# Shaping a minibinder against TsaE

A phenylalanine in a loop is the landmark of this site on TsaE, a tRNA threonylcarbamoyladenosine biosynthesis protein from Cytophagales. Beside it lie a strand and a helical stretch rich in glutamate. The binder has 66 residues and three helices.

Target sequence: MPDAWQLINGGEVSQQQLKVVAKDLLKAAGEQKLWFFHGEMGSGKTTLIKSIGEVLGVNEIMSSPTFSIINEYEGADGNKIYHFDLYRIKDEKELMEIGANEYFDSGQWCLIEWPEKLGTMTPSSHFDIRITTTGVHHRKIEYQRT

Starting binder: MTPQEERLVLRRFRVQFRRILESDLSSEDGREYIRQLEKMAEKYRGNRRIREALEAQKRIIRALMQ

Backbone model:
């Protein structure tokens, strides 16, 4: 059963706070490396993912996958970080063809935008982040363990 | 890179290639896909199998853009 949603910073987060927020989210997630990012286009999902990558020691420039569906990076400890953008996924057959379950079972970081596209392939345990725009420079960020 | 990681990269590009072929391949989409293939070839420059697969895709996309 999912836990209740928890607020970061009482519901008000600026972009300059994202590195501290990323550290707080990493602590809250515990050992869960399968992270789902919810939010409308432009809400800041990718910006937060970049901050998480920075905390994990990614030294290369991160960007949202365009045609690639998944970008991969390496953190300071040698673990892989897989950044999924499922916006353009056609159906579950495509998820099977890219080997989504192999990524989920790899023990590596999976940071997933548009996780509702997973459908019946959704793993039973995951860490969810929800981002809502509250102002030009402010966001509400919540998390939930499942 | 492990053999599993190599396989997953190749599978991912196969899916992307099908998507491009199924789209109404505008010159903008073709150019962007070729840029992505070139970026990925640089990233995986130490992996001959991946490089050869990307080069084959690039040849086909360029031919279709003619």
């Amino acid at each position: 059963m999912p836990d209740a949603w928890q607020l970061i910073n009482g519901g008000e987060v600026s972009q300059q706070q994202l590195k501290v927020v990323a550290k707080d989210l990493l602590k809250a997630a515990g050992e869960q490396k399968l992270w789902f990012f919810h939010g409308e286009m432009g809400s800041g999902k990718t910006t937060l993912i970049k901050s998480i990558g920075e905390v994990l020691g990614v030294n290369e420039i991160m960007s949202s996958p365009t045609f690639s569906i998944i970008n991969e990076y390496e953190g300071a400890d040698g673990n892989k970080i897989y950044h999924f953008d499922l916006y353009r996924i056609k159906d579950e057959k495509e998820l099977m063809e890219i080997g989504a379950n192999e990524y989920f079972d790899s023990g590596q970081w999976c940071l997933i935008e548009w996780p509702e596209k997973l459908g019946t392939m959704t793993p039973s345990s995951h860490f969810d982040i929800r981002i809502t725009t509250t102002g030009v420079h402010h966001r509400k960020i919540e998390y939930q363990r499942t | 890179m492990t053999p599993q990681e190599e396989r997953l990269v190749l599978r991912r590009f196969r899916v992307q290639f099908r998507r491009i072929l199924e789209s109404d391949l505008s010159s903008e989409d073709g150019r962007e896909y070729i840029r992505q293939l070139e970026k990925m070839a640089e990233k995986y420059r130490g992996n001959r199998r991946i490089r050869e697969a990307l080069e084959a895709q690039k040849r086909i996309i360029r031919a279709l853009m003619q």

All structures and effects on binding described here come from computation, and none was measured. Each step mutates the reference, meaning the best binder so far, and mutations carry forward only when they produce a new reference.

## Helix 3 and the ends of helix 1

Step 1. What does Ala56→Glu do in binder helix 3, where the alanine has no lasting contact with the target?

Prediction: Predicted binding is essentially unchanged, and the starting design remains the reference. The glutamate finds no target partner either, which probably explains the indifference.

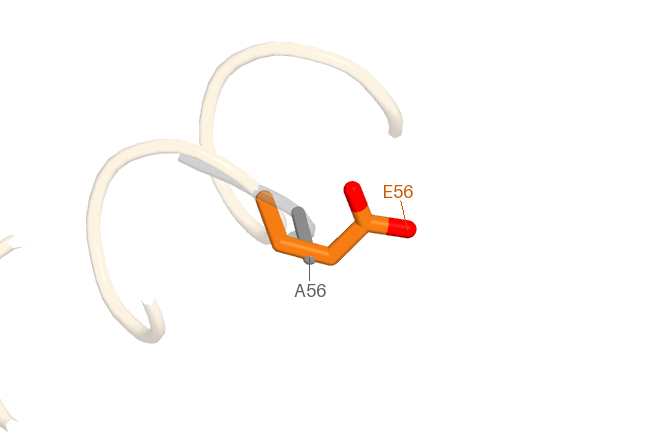
Ala56→Glu, with no target residue near enough to draw; close-ups show the old side chain in gray, the new in orange and target residues in blue. Dashes in these pictures mark polar contacts in a single prediction; the description keeps to bonds found in a majority of the models.

Step 2. What follows from Gln4→Arg + Lys58→Leu + Arg59→Glu? Binder Gln4 grazes target Glu102, while the helix 3 pair makes no steady contact.

Prediction: Computed binding goes up, and all three mutations enter the reference. Arg4 forms a salt bridge with Glu102 and a hydrogen bond to its backbone; Leu58 and Glu59 stay off the target. The new charge pair is a plausible cause, though this step cannot separate the mutations.

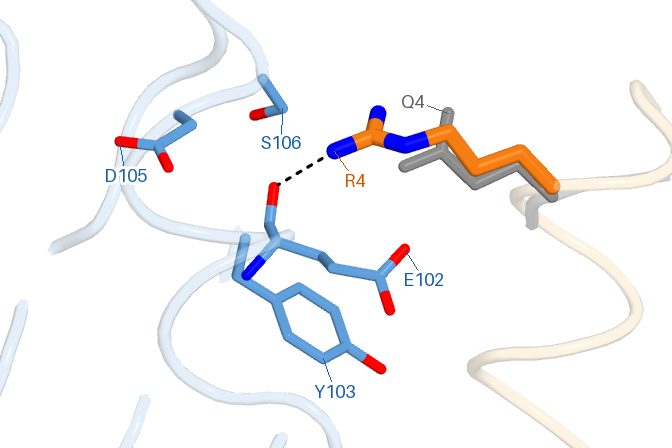
Gln4→Arg beside target Glu102, Tyr103, Asp105 and Ser106.

Step 3. How does Arg4→Gln + Glu22→Trp + Lys43→Ser fare? The old residues form salt bridges with target Glu102, Lys90 and Glu60, respectively, and Lys43 also holds target Glu72.

Prediction: The result is a large predicted loss. Gln4 still hydrogen-bonds to Glu102, but Trp22 and Ser43 have no steady partners. The lost charge pairs probably share the blame.

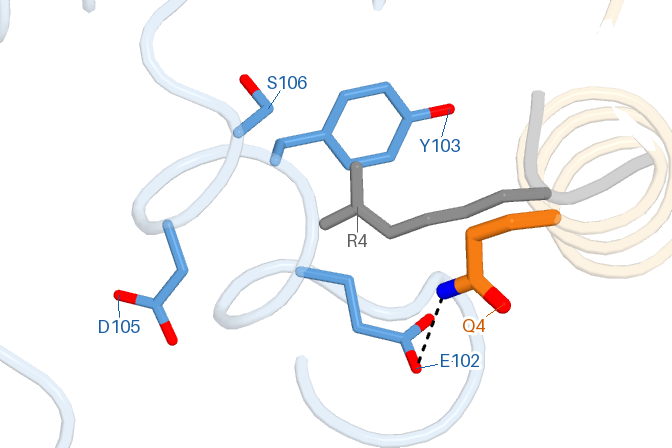
Arg4→Gln beside target Glu102, Tyr103, Asp105 and Ser106.

Step 4. What does Glu22→Met do on its own, at the position paired with target Lys90?

Prediction: Computed binding goes down. Met22 makes no lasting contact, and binder Lys43 stops resting against target Glu72. Like tryptophan, methionine is uncharged, suggesting that Lys90 favors an acidic partner.

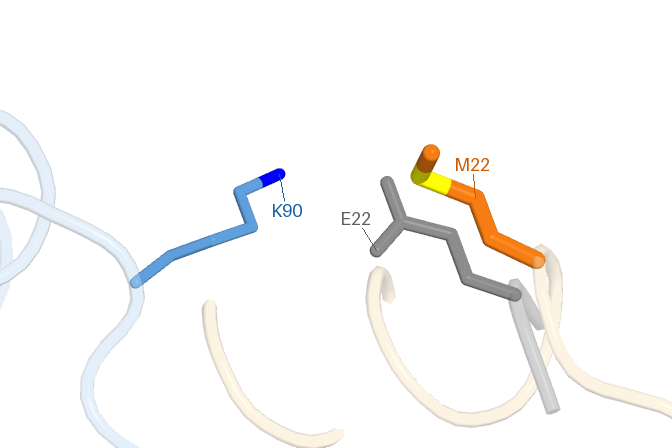
Glu22→Met beside target Lys90.

## The Phe67 loop and the acidic helix

Step 5. Binder Glu32 lies against target Phe67. What happens with Glu32→Asn?

Prediction: This is predicted to impair binding. Asn32 still meets the ring, so the local contacts do not explain the loss. Farther away, binder Lys43 loses its packing against target Glu72.

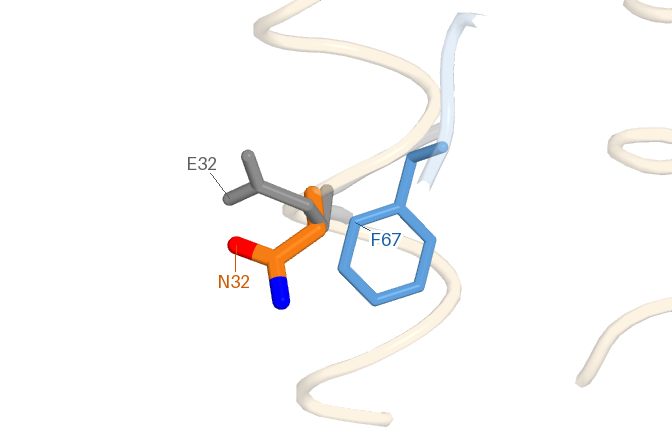
Glu32→Asn beside target Phe67.

Step 6. What about Arg11→Tyr + Val15→Glu + Glu22→Asp? Binder Arg11 bonds to the backbone of target Met96 and Glu97, leans on Ile98 and pairs with Glu102. Binder Val15 nestles against target Ile69, Glu94 and Ile98, and binder Glu22 pairs with target Lys90.

Prediction: Predicted binding is greatly reduced. The binder cannot be placed reliably, so its new contacts are unknown. One possibility is that Glu15 puts a negative charge in a partly nonpolar spot bordered by acids.

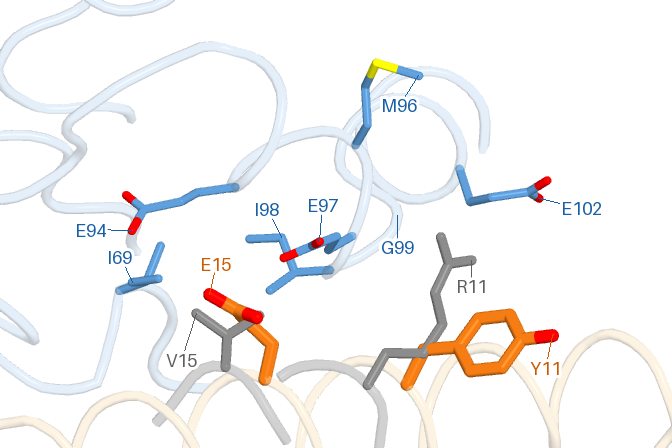
Val15→Glu + Arg11→Tyr with target Ile69, Glu94, Glu97, Ile98 and Glu102.

Step 7. What is the effect of Arg19→Ile? The arginine lies against target Ile69 and Arg88, bonds to the Arg88 backbone and pairs with target Glu94.

Prediction: Computed binding goes down sharply. Ile19 still touches Ile69 and Arg88, but the hydrogen bond and salt bridge are gone. Packing alone appears insufficient here.

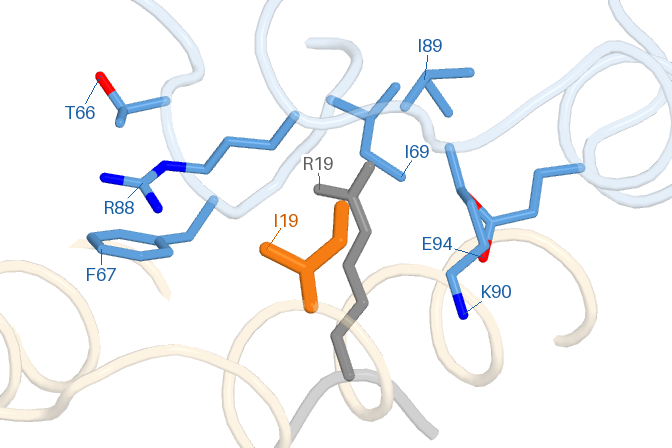
Arg19→Ile among target Phe67, Ile69, Arg88 and Glu94.

Step 8. How does Arg18→Phe + Glu22→Asp + Asp29→Tyr fare? Binder Arg18 pairs with target Glu94 and Glu97, Glu22 with target Lys90, and Asp29 with target Arg88 while also touching Phe67.

Prediction: The combination is predicted to diminish binding greatly. Asp22 keeps its salt bridge, but Phe18 has no steady partner and Tyr29 retains only Phe67. Losing the charges at 18 and 29 is a likely cause, though neither is isolated.

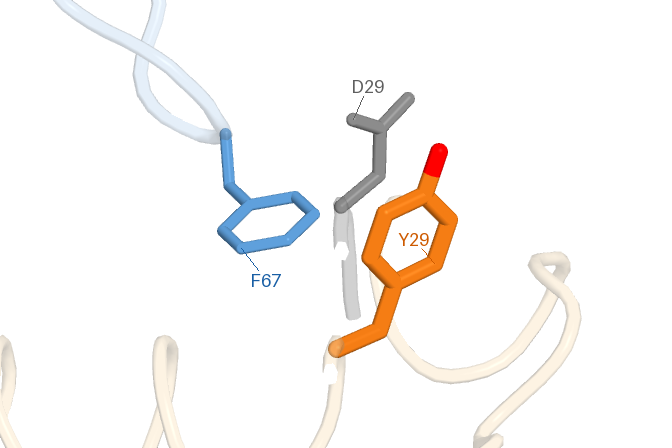
Asp29→Tyr beside target Phe67, with the old binder laid onto the new pose.

Step 9. What does Glu32→Ile do where the glutamate meets target Phe67?

Prediction: A large predicted loss follows. Ile32 leaves the ring and merely brushes target Thr66, while binder Asp29 and Lys43 lose their salt bridges. Given the asparagine result, glutamate's longer reach or its charge may help seat helix 2.

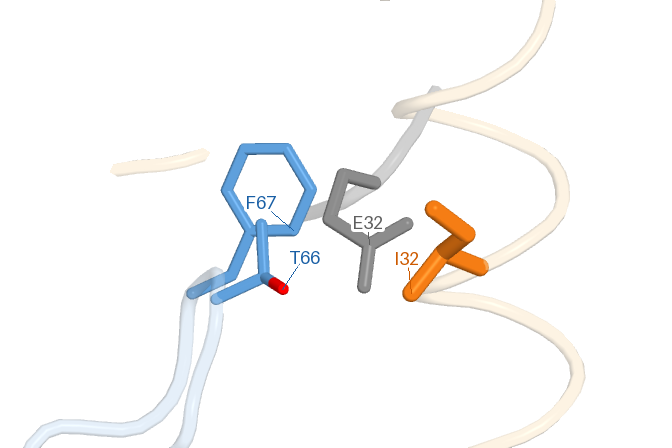
Glu32→Ile beside target Thr66 and Phe67.

## The strand and its neighboring loops

Step 10. What comes of Arg4→His + Leu8→Val + Arg12→Tyr? Binder Arg4 pairs with target Glu102, Leu8 covers target Gly99, Glu102 and Tyr103, and Arg12 touches target Ile70 and bonds to its backbone.

Prediction: Predicted binding is much reduced. His4 touches Glu102 without a salt bridge, and Val8 reaches only Tyr103. Tyr12 bonds to the backbone of target Ser68 and Ile70 and rests against Ile70 and Ile98. Poorer contacts at 4 and 8 may outweigh these additions, but the effects cannot be separated.

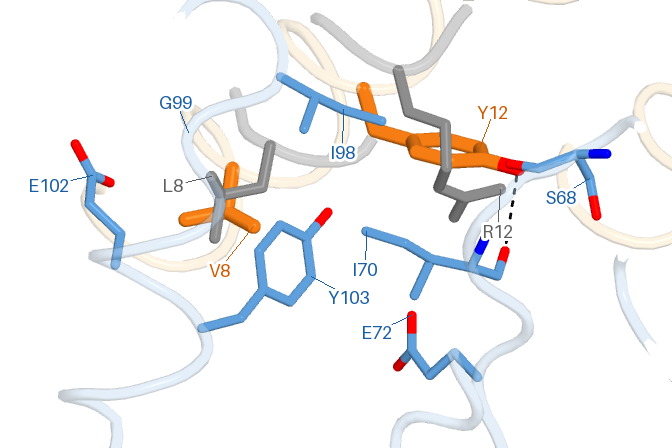
Arg12→Tyr + Leu8→Val with target Ser68, Ile70, Ile98, Gly99, Glu102 and Tyr103.

Step 11. Binder Lys43 pairs with target Glu60, lies along target Glu72 and bonds to its backbone. What does Lys43→Asn do?

Prediction: It is predicted to impair binding severely. Asn43 keeps none of these contacts. Like serine earlier, it probably lacks the length and positive charge that suit these glutamates.

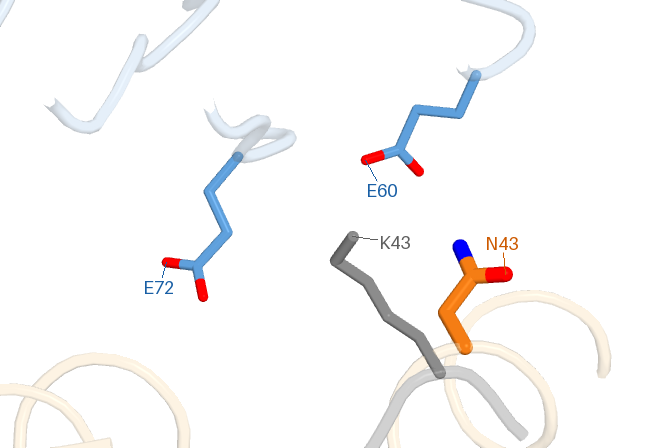
Lys43→Asn with target Glu60 and Glu72.

Step 12. How does Arg19→Phe fare, replacing the arginine that engages target Ile69, Arg88 and Glu94?

Prediction: Computed binding goes down steeply. The ring touches all of these and target Ile89, yet forms neither the backbone hydrogen bond nor the salt bridge. As with isoleucine, nonpolar contact seems a poor substitute for arginine's charged tip.

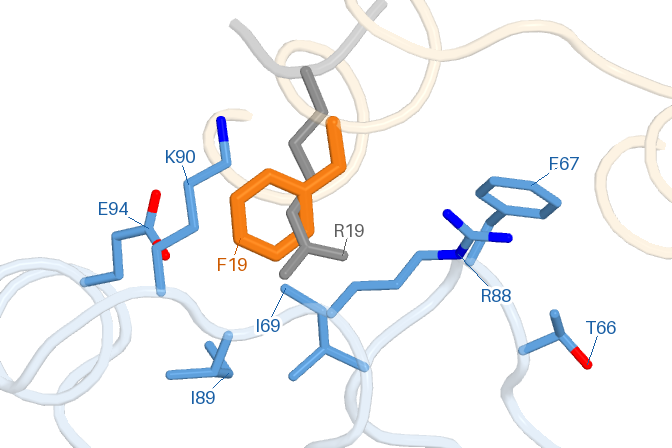
Arg19→Phe among target Ile69, Arg88, Ile89 and Glu94.

Step 13. What happens with Lys39→Pro in helix 2, where the lysine only skims target Ser63?

Prediction: The predicted loss is large. Pro39 has no steady partner, and binder Leu8, Arg11 and Gln16 all lose contacts. Proline lacks the backbone hydrogen that a helix uses for bonding, so it may distort helix 2 and shift the wider interface.

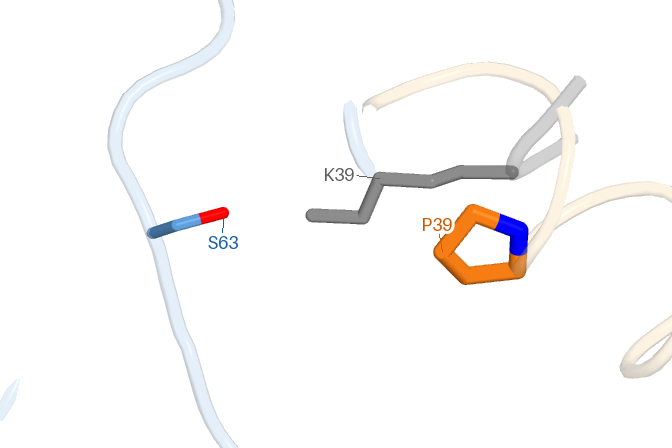
Lys39→Pro beside target Ser63.

## The helix 1 face and the scaffold behind it

Step 14. What follows from Arg11→Pro + Arg18→Lys + Tyr44→Leu? Binder Arg11 engages target Met96, Glu97, Ile98 and Glu102, Arg18 pairs with target Glu94 and Glu97, and Tyr44 hydrogen-bonds to target Glu72.

Prediction: Together they are predicted to diminish binding sharply. Pro11 keeps only Ile98, Lys18 keeps only Glu97, and Leu44 loses touch with the target. Proline may disturb helix 1, although the other lost bonds could also contribute.

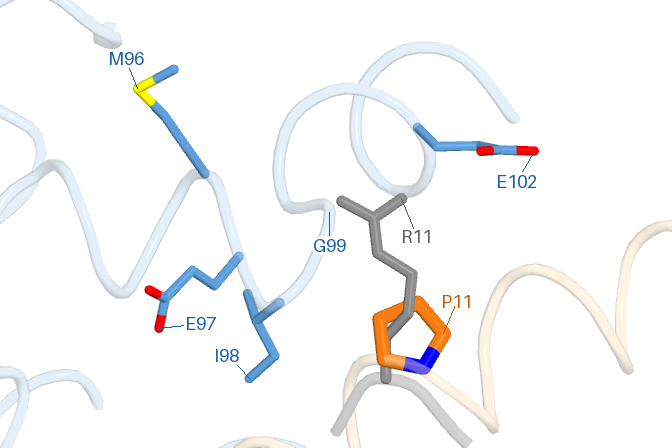
Arg11→Pro with target Met96, Glu97, Ile98 and Glu102.

Step 15. What does Arg11→Tyr do alone, replacing the arginine that bonds to target Met96, Glu97 and Glu102 and leans on Ile98?

Prediction: It is predicted to boost binding and joins the reference. Tyr11 keeps only the Ile98 contact, while binder Arg12 gains a salt bridge with target Glu72. The ring may suit nonpolar Ile98 while preserving the helix better than proline. Suspicion for step 6 now falls on its other mutations, especially Val15→Glu, or on the combination.

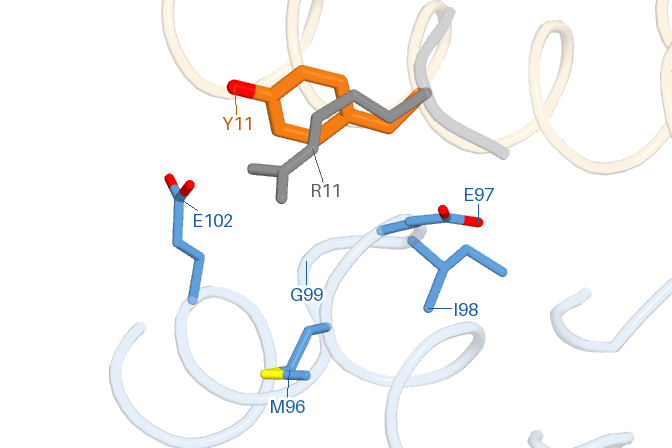
Arg11→Tyr with target Met96, Glu97, Ile98 and Glu102.

Step 16. Binder Leu54, in helix 3, has no lasting target contact. What is the effect of Leu54→Gly?

Prediction: Predicted binding is improved, and this design becomes the reference. Gly54 also stays off the target, so the contacts leave the gain unexplained.

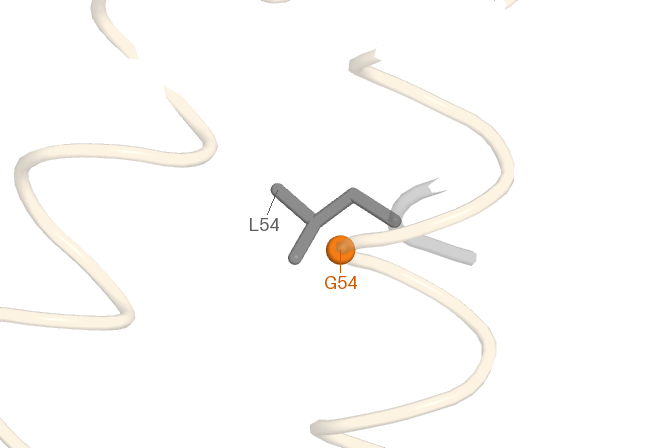
Leu54→Gly, with no target residue near enough to draw.

Step 17. How does Leu8→Glu fare, where the leucine rests against target Gly99, Glu102 and Tyr103?

Prediction: Computed binding goes down by a wide margin. Glu8 gives up that packing and sits near the negative charge of Glu102. Repulsion and lost nonpolar contact probably act together.

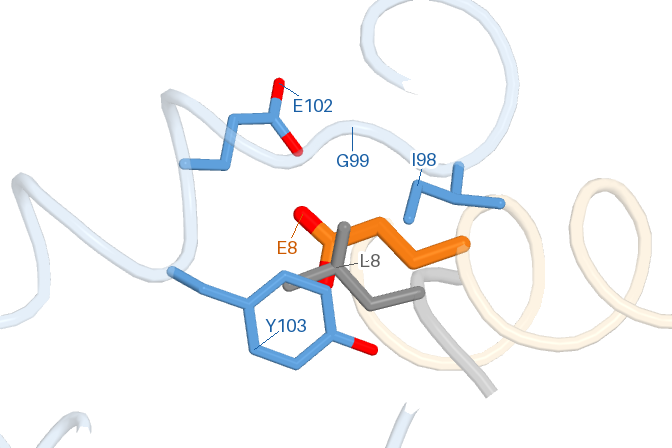
Leu8→Glu with target Ile98, Gly99, Glu102 and Tyr103.

Step 18. Binder Gln16 hydrogen-bonds to the backbone of target Phe67. What does Gln16→Ala do?

Prediction: It brings a large predicted loss. Ala16 makes no steady contact, and binder Arg12 loses its bond to the backbone of target Ile70. The glutamine's amide may help align helix 1 with the loop and strand.

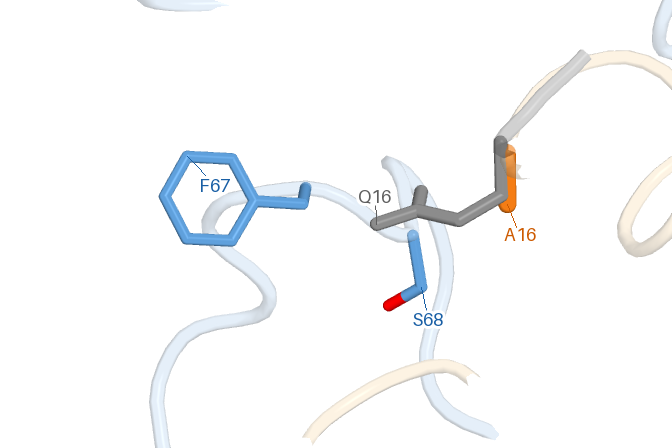
Gln16→Ala beside target Phe67 and Ser68.

## The interface as a whole

The best design carries Gln4→Arg + Arg11→Tyr + Leu54→Gly + Lys58→Leu + Arg59→Glu. Its predicted binding is greatly improved over the start, and its interface is modelled with confidence.

Final binder: MTPREERLVLYRFRVQFRRILESDLSSEDGREYIRQLEKMAEKYRGNRRIREAGEAQLEIIRALMQ

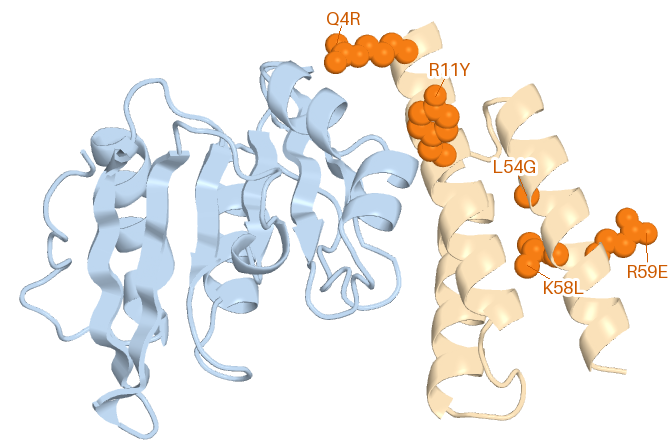
The final complex, with the target in pale blue, the binder in pale orange and side chains that differ from the start as orange spheres.

On binder helix 1, the predictions favor a nonpolar center: Leu8 against target Gly99 and Tyr103, with Tyr11 and probably Val15 against target Ile98. Around it they favor specific polar partners, namely Gln16 for the target's Phe67 backbone, Arg19 for its Glu94 and Arg88 backbone, and an acid at 22 for its Lys90. Binder arginines at 4, 12 and 18 meet target glutamates, although the evidence for them comes only from combined mutations.

On helix 2, the predictions favor Glu32 beside target Phe67 and a long, positive side chain at 43 for target Glu60 and Glu72. Binder Asp29 and Tyr44 add polar contacts whose separate worth is untested. The predictions argue against proline in the contacting helices, against an acid at 8 and possibly 15, and against trading the polar side chains at 16, 19, 22 and 43 for ones that cannot make the same bonds.